Substitutions in a minibinder against a Chloroflexota lipoyl-binding domain-containing protein

The target is a lipoyl-binding domain-containing protein from Chloroflexota.

Target sequence: MKTIIGVEPPMIEVYAPKLFPTLSIYDTLTVEKWYVEENDVIQPGDLLVSLETPPGFFDIPTPPSITAPHHVIQILVAEGDQARLGDLLIRLEPFSVNEQA

Starting binder, a 71-residue minibinder: QSRMEKILEALRELLEKDLSEEEFEEIMKELENGEVDDSLFKRVMKLLSEEDRKDFKMLFNFMKKQVEESQ

The predicted pose of the binder on its target:
């Protein structure tokens, strides 16, 4: 297979999700707790953040597309702050094995 | 508005989409009475579209938690 690849950093951006995809009633979320910090290296399946909604709390894990360690580049919404549906919450970047040494 | 009222508001929106008027009224009456048992859960799951079942499960679990905390 021959593929021409434009070389961009594979930044992974995690947005405030539509936690109830079939409902129209929740415009804002509150960040209850971050389980990670900027500059952390995270593993697939690690929890990122707990979000508070009017009916209850949701834990958000790393996206299922993440299958390798990632570096937390930036957290954009602090604990206790609100995010609107679709706001960017956190930026991740693949963690290079060569950078471990 | 209490967290229980927020949950019921969300359930009303969800169930209205999938249920007949008769089913909707009957089930909402049971939910509003706090009758959050496995029988009701299974009955509603059978009536919902596949896409609505995930949201219902989450809301129903939140309601059960609220009822337990009030006891």
């Amino acid at each position: 297979m021959k593929t021409i690849i434009g070389v961009e950093p594979p930044m992974i951006e995690v947005y405030a999700p539509k936690l109830f995809p079939t409902l129209s009633i929740y415009d804002t979320l509150t960040v209850e707790k971050w389980y990670v910090e900027e500059n952390d290296v995270i593993q697939p399946g690690d929890l990122l953040v707990s979000l508070e909604t009017p009916p209850g709390f949701f834990d958000i894990p790393t996206p299922p597309s993440i299958t390798a360690p990632h570096h937390v580049i930036q957290i954009l919404v602090a604990e206790g702050d609100q995010a609107r549906l679709g706001d960017l919450l956190i930026r991740l970047e693949p963690f290079s094995v060569n950078e471990q040494a | 508005q209490s967290r229980m009222e927020k949950i019921l508001e969300a359930l009303r929106e969800l169930l209205e989409k999938d249920l007949s008027e008769e089913e909707f009224e009957e089930i909402m009456k049971e939910l509003e009475n706090g009758e959050v048992d496995d029988s009701l859960f299974k009955r509603v799951m059978k009536l919902l579209s596949e896409e609505d079942r995930k949201d219902f499960k989450m809301l129903f679990n939140f309601m059960k938690k609220q009822v337990e905390e009030s006891q």

All structures and binding effects described here come from computation, and none is an experimental measurement.

Candidate 1. With E13I in place, the binder is predicted to bind the target better. The starting design cannot be placed reliably on the target, so there are no earlier contacts to compare. The new isoleucine, in binder helix 1, rests against the target's loop residues L23 and I25. These nonpolar side chains probably suit isoleucine better than glutamate, whose charge is costly to shield from water. E13I is kept, and this candidate becomes the working design.

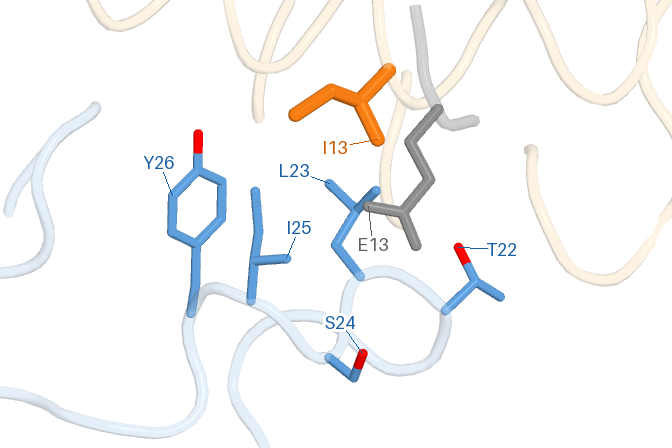
E13I beside target L23 and I25, with the old side chain in gray, the new one in orange and the target's residues in blue. These views use one predicted model apiece and draw its polar contacts as dashes; the text goes by what most predictions agree on, which may be fewer bonds.

Candidate 2. The L59N variant is modelled as a severely impaired binder. In the working design, L59 reaches from binder helix 4 to the target's F20 and P55, while with asparagine the complex has no dependable arrangement. Asparagine is shorter and ends in a polar amide, so it likely fails to supply the hydrocarbon bulk that these rings favor. L59 stays.

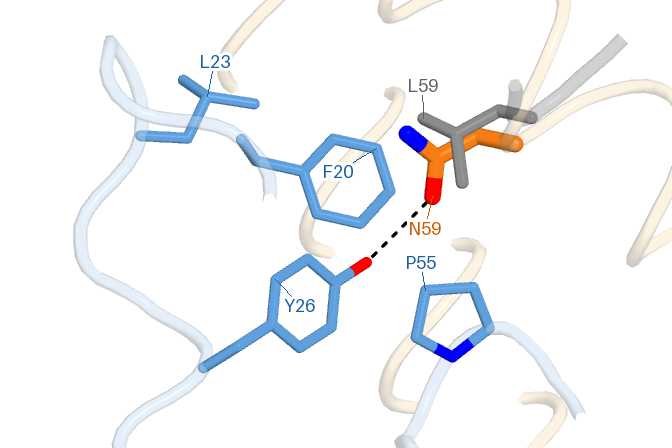
Close-up of L59N with target F20, L23, Y26 and P55.

Candidate 3. With F62M, predicted binding is weaker than for the working design. Binder F62, in helix 4, lies against target P55 and the strand residues G56 and F58, and methionine touches the same set. The contacts alone therefore do not explain the loss. One possibility is that a flexible chain covers this surface less snugly than phenylalanine's rigid ring. The substitution is dropped.

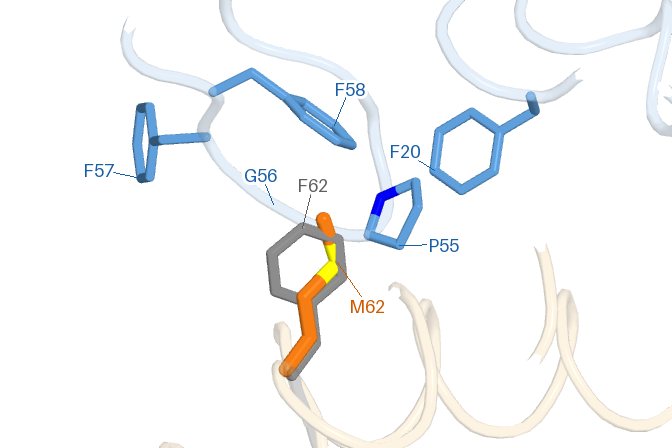
F62M shown with target F20, P55, G56, F57 and F58.

Candidate 4. The computed result for F62W is much weaker binding. Phenylalanine's fit against target P55, G56 and F58 gives way to a complex whose geometry is uncertain. Tryptophan is aromatic too, but its fused rings may be too broad for the space. Read alongside F62M, this suggests that the site depends on a particular size and shape as well as on hydrophobicity. F62 is retained.

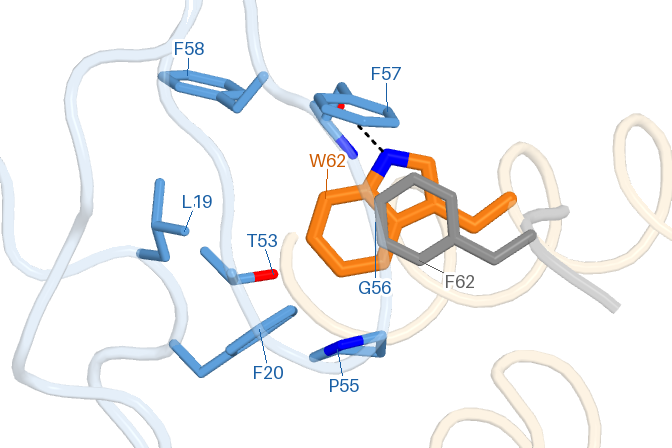
F62W among target L19, F20, T53, P55, G56, F57 and F58.

Candidate 5. Given R3K, the binder is expected to bind far worse. Binder R3, in helix 1, forms a salt bridge with target E52, hydrogen bonds to the backbone of T53 and P54, and leans on P55 and F57. The lysine variant has no reliable placement. Lysine preserves the positive charge, but it probably cannot replace arginine's flat guanidinium group, which donates hydrogen bonds in several directions at once. R3 stays.

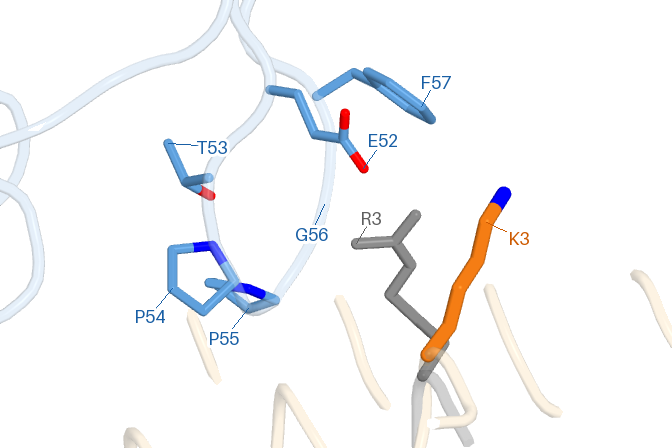
Close-up of R3K with the target segment from E52 to F57.

Candidate 6. R3T greatly weakens predicted binding. Here too, the arginine's network with target E52, T53 and P54 is replaced by an unresolved complex. Threonine can form hydrogen bonds, but it is uncharged and much shorter, so it presumably can neither pair with E52 nor reach the same backbone atoms. The working design is unchanged.

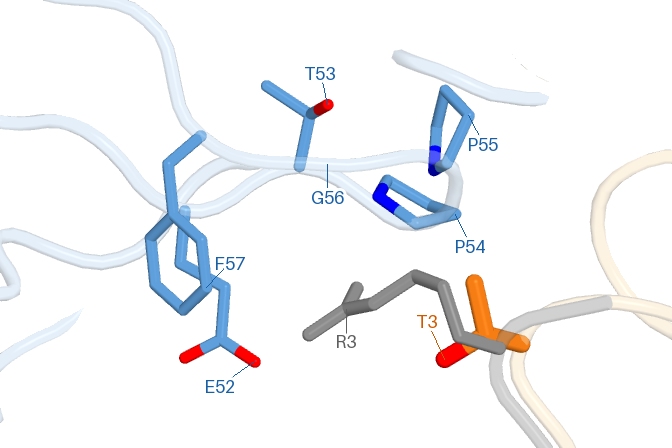
R3T shown with target E52, T53, P54, P55, G56 and F57.

Candidate 7. With D55S in place, the binder plausibly binds worse, according to the prediction. Binder D55, in helix 4, touches target F20 and hydrogen bonds to both the side chain and the backbone of T22. With serine, the binder's position on the target becomes uncertain. An aspartate carboxylate can accept hydrogen bonds from neighboring donors along a loop, and serine's shorter hydroxyl-bearing side chain probably cannot do the same job. D55 is kept.

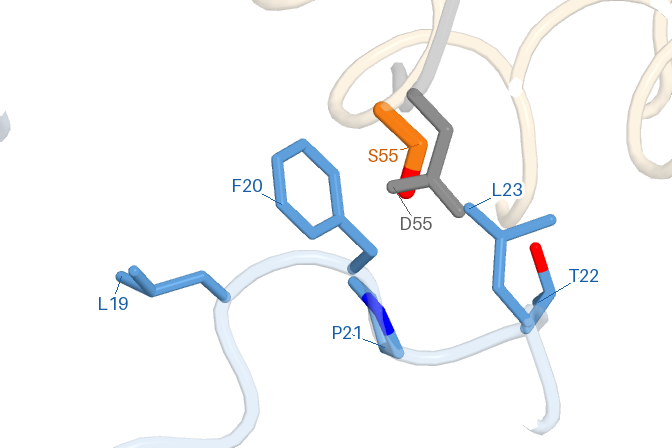
D55S beside the target loop from L19 to L23.

Candidate 8. For the I7V variant, the computed verdict is a strongly impaired binder. Binder I7, in helix 1, sits against the ring of target P55, whereas the valine variant yields no trustworthy pose. Valine has the same branching near the backbone and is only one carbon smaller. The size of the loss suggests a close fit in which even that carbon matters. I7V is set aside.

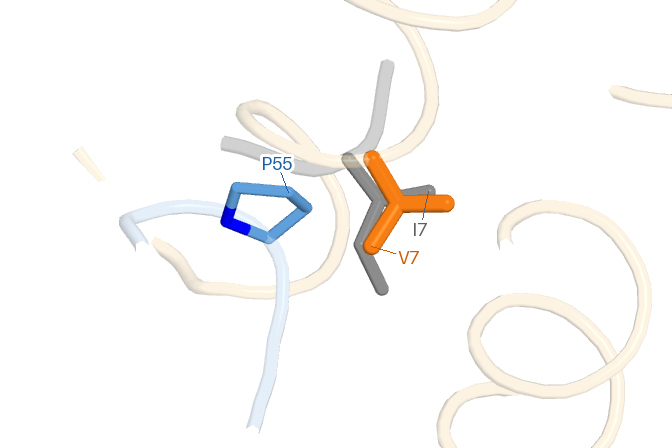
Close-up of I7V and target P55.

Candidate 9. With I7L, modelled binding is much weaker than for the working design. Again the isoleucine contact with target P55 gives way to an uncertain complex. Leucine has the same atoms as isoleucine but branches farther from the backbone. Since keeping the branch point and keeping the size each fall short, the position appears to need both. I7 stays.

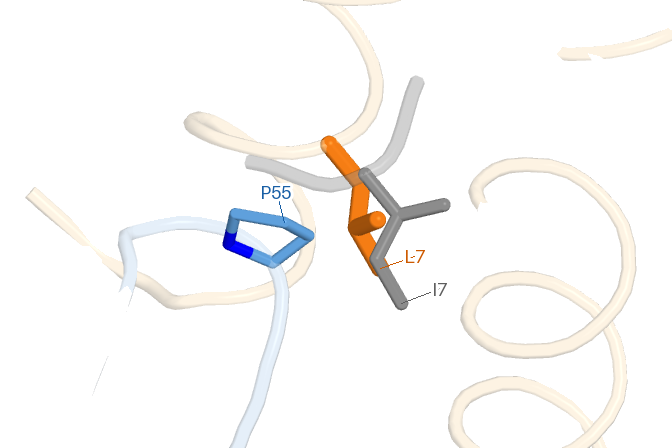
I7L shown next to target P55.

Candidate 10. The calculation for L14P gives far weaker binding. Binder L14, in helix 1, meets target L23, and the proline variant cannot be positioned with any certainty. Proline removes the projecting leucine side chain, and it also lacks the backbone NH that a helix uses for hydrogen bonding. Lost contact, a distorted helix or both could be responsible, and this substitution cannot separate them. L14 is retained.

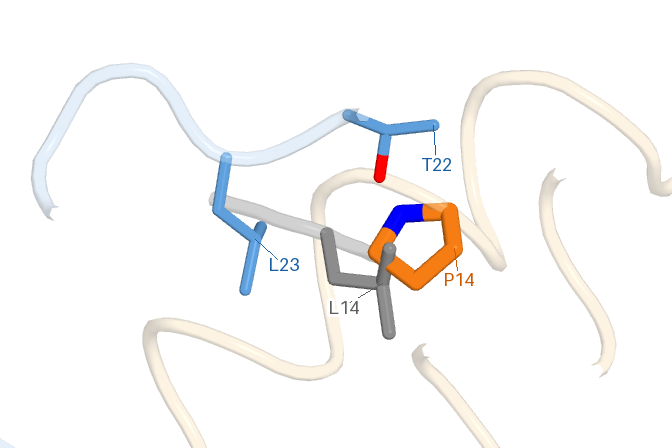
L14P with target T22 and L23.

Candidate 11. If the binder is given F62Y, it is predicted to bind much worse. The phenylalanine contacts target P55, G56 and F58, but the tyrosine variant has no well-defined arrangement. The only chemical difference is a hydroxyl at the tip of the ring. That added length and polarity may be hard to accommodate, in keeping with the preference for phenylalanine over methionine and tryptophan. F62 stays.

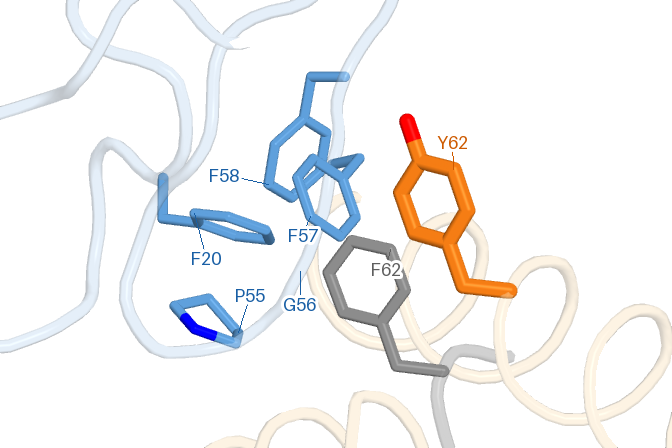
Close-up of F62Y with target F20, P55, G56, F57 and F58.

Candidate 12. K6H strengthens binding in the prediction. Binder K6, in helix 1, touches target P54. Histidine keeps that contact and adds P55, and its backbone now hydrogen bonds to target Y26. Elsewhere, binder F62 gains contact with target F57, while binder D52 loses its contact with T22. A compact ring may sit better against the prolines than a long, charged lysine, and the more distant changes suggest a small shift of the whole binder. The working design now carries E13I and K6H.

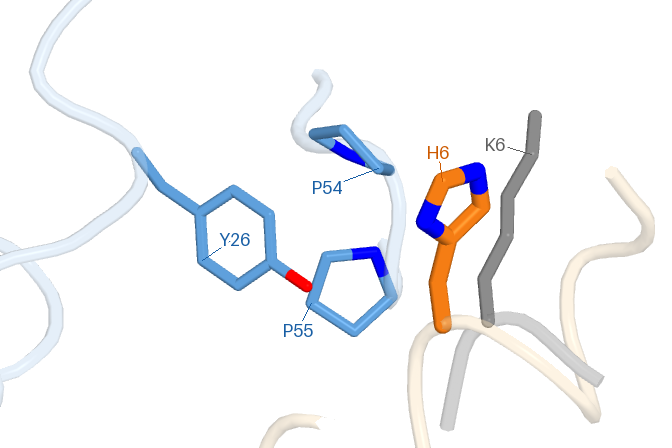
K6H shown with target Y26, P54 and P55.

Candidate 13. With E51A in place, the binder is expected to bind about the same. Binder E51, in helix 4, lies against target T22, which the shorter alanine only grazes. Giving up both the charge and most of the contact makes little difference, so this glutamate probably contributes little. A residue can touch the target without doing much to hold it. With no gain, E51 remains.

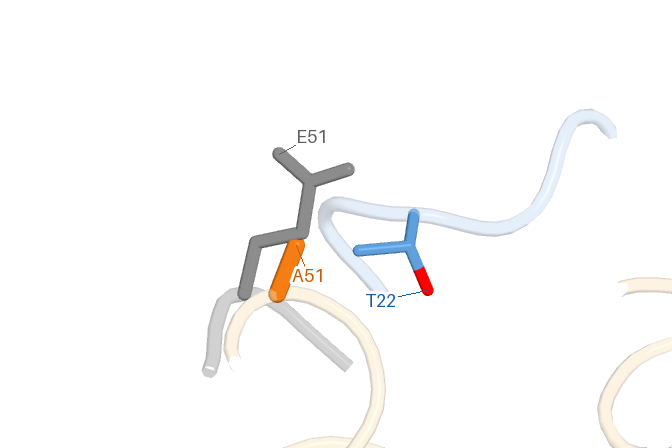
Close-up of E51A and target T22.

Candidate 14. The A10G variant is computed to be a greatly improved binder. Binder A10, in helix 1, touches target Y26, while the glycine that replaces it hydrogen bonds to Y26 through its backbone. New contacts also appear between binder R3 and target G56, binder E9 and target I25, and binder K54 and target P21. Glycine usually destabilizes a helix, but removing the methyl group here probably lets Y26 approach the main chain and the binder settle closer. A10G joins E13I and K6H in the working design.

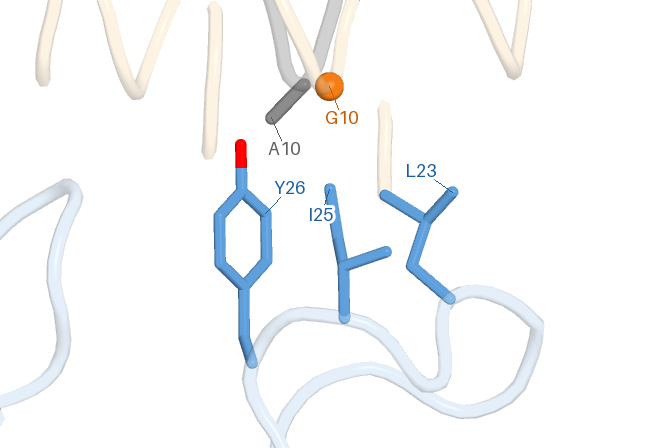
A10G beside target L23, I25 and Y26.

Candidate 15. With F62Y in this newer background, predicted binding is weaker than for the working design. Binder F62 now covers target P55, G56, F57 and F58. Tyrosine gives up F58, picks up F20 and hydrogen bonds to the backbone of F57. The new bond apparently does not repay the altered fit or the cost of taking a hydroxyl out of water. Unlike in candidate 11, the complex stays well defined, perhaps because K6H and A10G together steady it. F62 is kept.

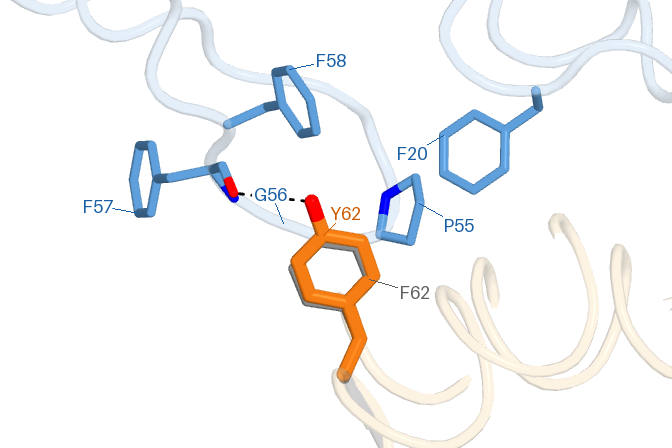
F62Y in the newer background, with target F20, P55, G56, F57 and F58.

Candidate 16. Computed binding for R3M is much weaker. In the working design, binder R3 still pairs with target E52 and hydrogen bonds to the T53 and P54 backbone, while resting on P55 and G56. The methionine variant finds no dependable placement. Methionine offers a long chain with no charge or side-chain hydrogen bond donor. Together with lysine and threonine, it suggests that the site needs arginine's combination of reach, charge and bonding geometry. R3 stays.

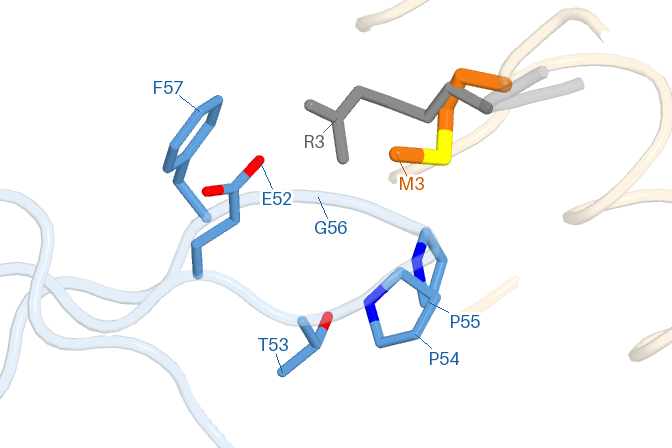
R3M laid onto the earlier design's pose, with target E52 through F57.

Candidate 17. Given E51H, the binder is predicted to bind essentially no differently. The glutamate rests against target T22, and histidine, like alanine before it, makes only glancing contact. An acid, a methyl group and an imidazole ring all fare alike, which suggests that position 51 lies at a tolerant edge of the interface. The substitution is not carried forward.

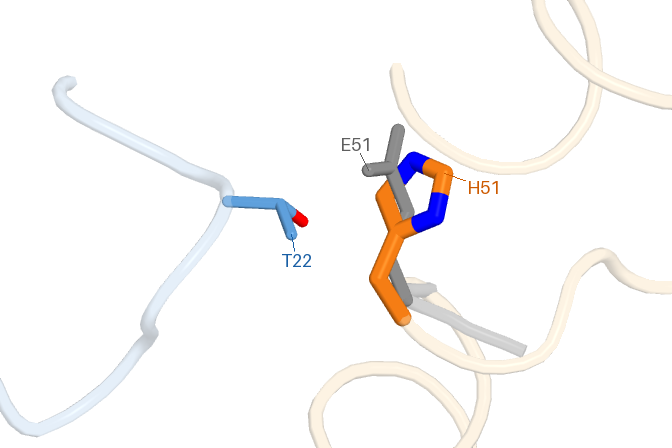
E51H shown next to target T22.

Candidate 18. L59G sharply weakens modelled binding. Binder L59 now touches target Y26 as well as F20 and P55, and with glycine the complex is no longer reliably defined. Removing the side chain likely leaves a gap among these rings and may also loosen helix 4. As with asparagine, the result points to a need for nonpolar bulk. Glycine's benefit at position 10 thus seems specific to its setting. L59 is retained.

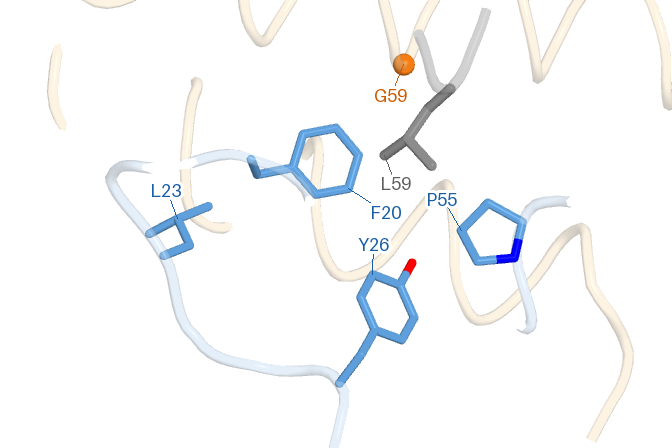
Close-up of L59G with target F20, L23, Y26 and P55.

The best design overall is candidate 14, which carries K6H, A10G and E13I. It is predicted to bind far better than the starting design, with an interface that is modelled with confidence.

Final sequence: QSRMEHILEGLRILLEKDLSEEEFEEIMKELENGEVDDSLFKRVMKLLSEEDRKDFKMLFNFMKKQVEESQ

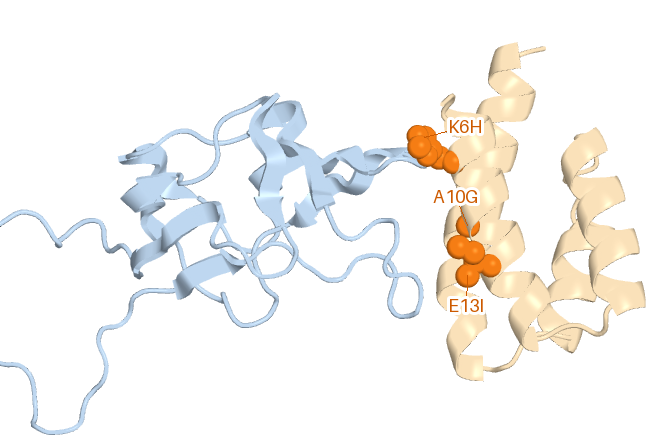
The whole final complex, with the target in pale blue, the binder in pale orange and the side chains that differ from the start as orange spheres.

On binder helix 1, the predictions favor arginine at position 3, to pair with target E52 and bond to the T53 and P54 backbone, and isoleucine at 7 against P55. They prefer histidine to lysine at 6, beside P54, and glycine to alanine at 10, with the backbone at both positions bonding to target Y26. The target's L23 and I25 are best met by nonpolar side chains, here binder I13 and L14.

On helix 4, the predictions favor aspartate at 55 to hydrogen bond with the target loop at T22 and L23, leucine at 59 among F20, Y26 and P55, and phenylalanine at 62 over P55 through F58. Position 51 tolerates both alternatives tried. Binder E9, D52, K54 and M58 also contact the target, but they are never varied, so their importance is unknown.

The changes to avoid, by these predictions, are proline at 14, small or polar residues at 59, serine at 55, and seemingly conservative swaps at 3, 7 and 62. At those last positions, this target appears to want a specific side-chain shape as much as the matching charge or hydrophobicity.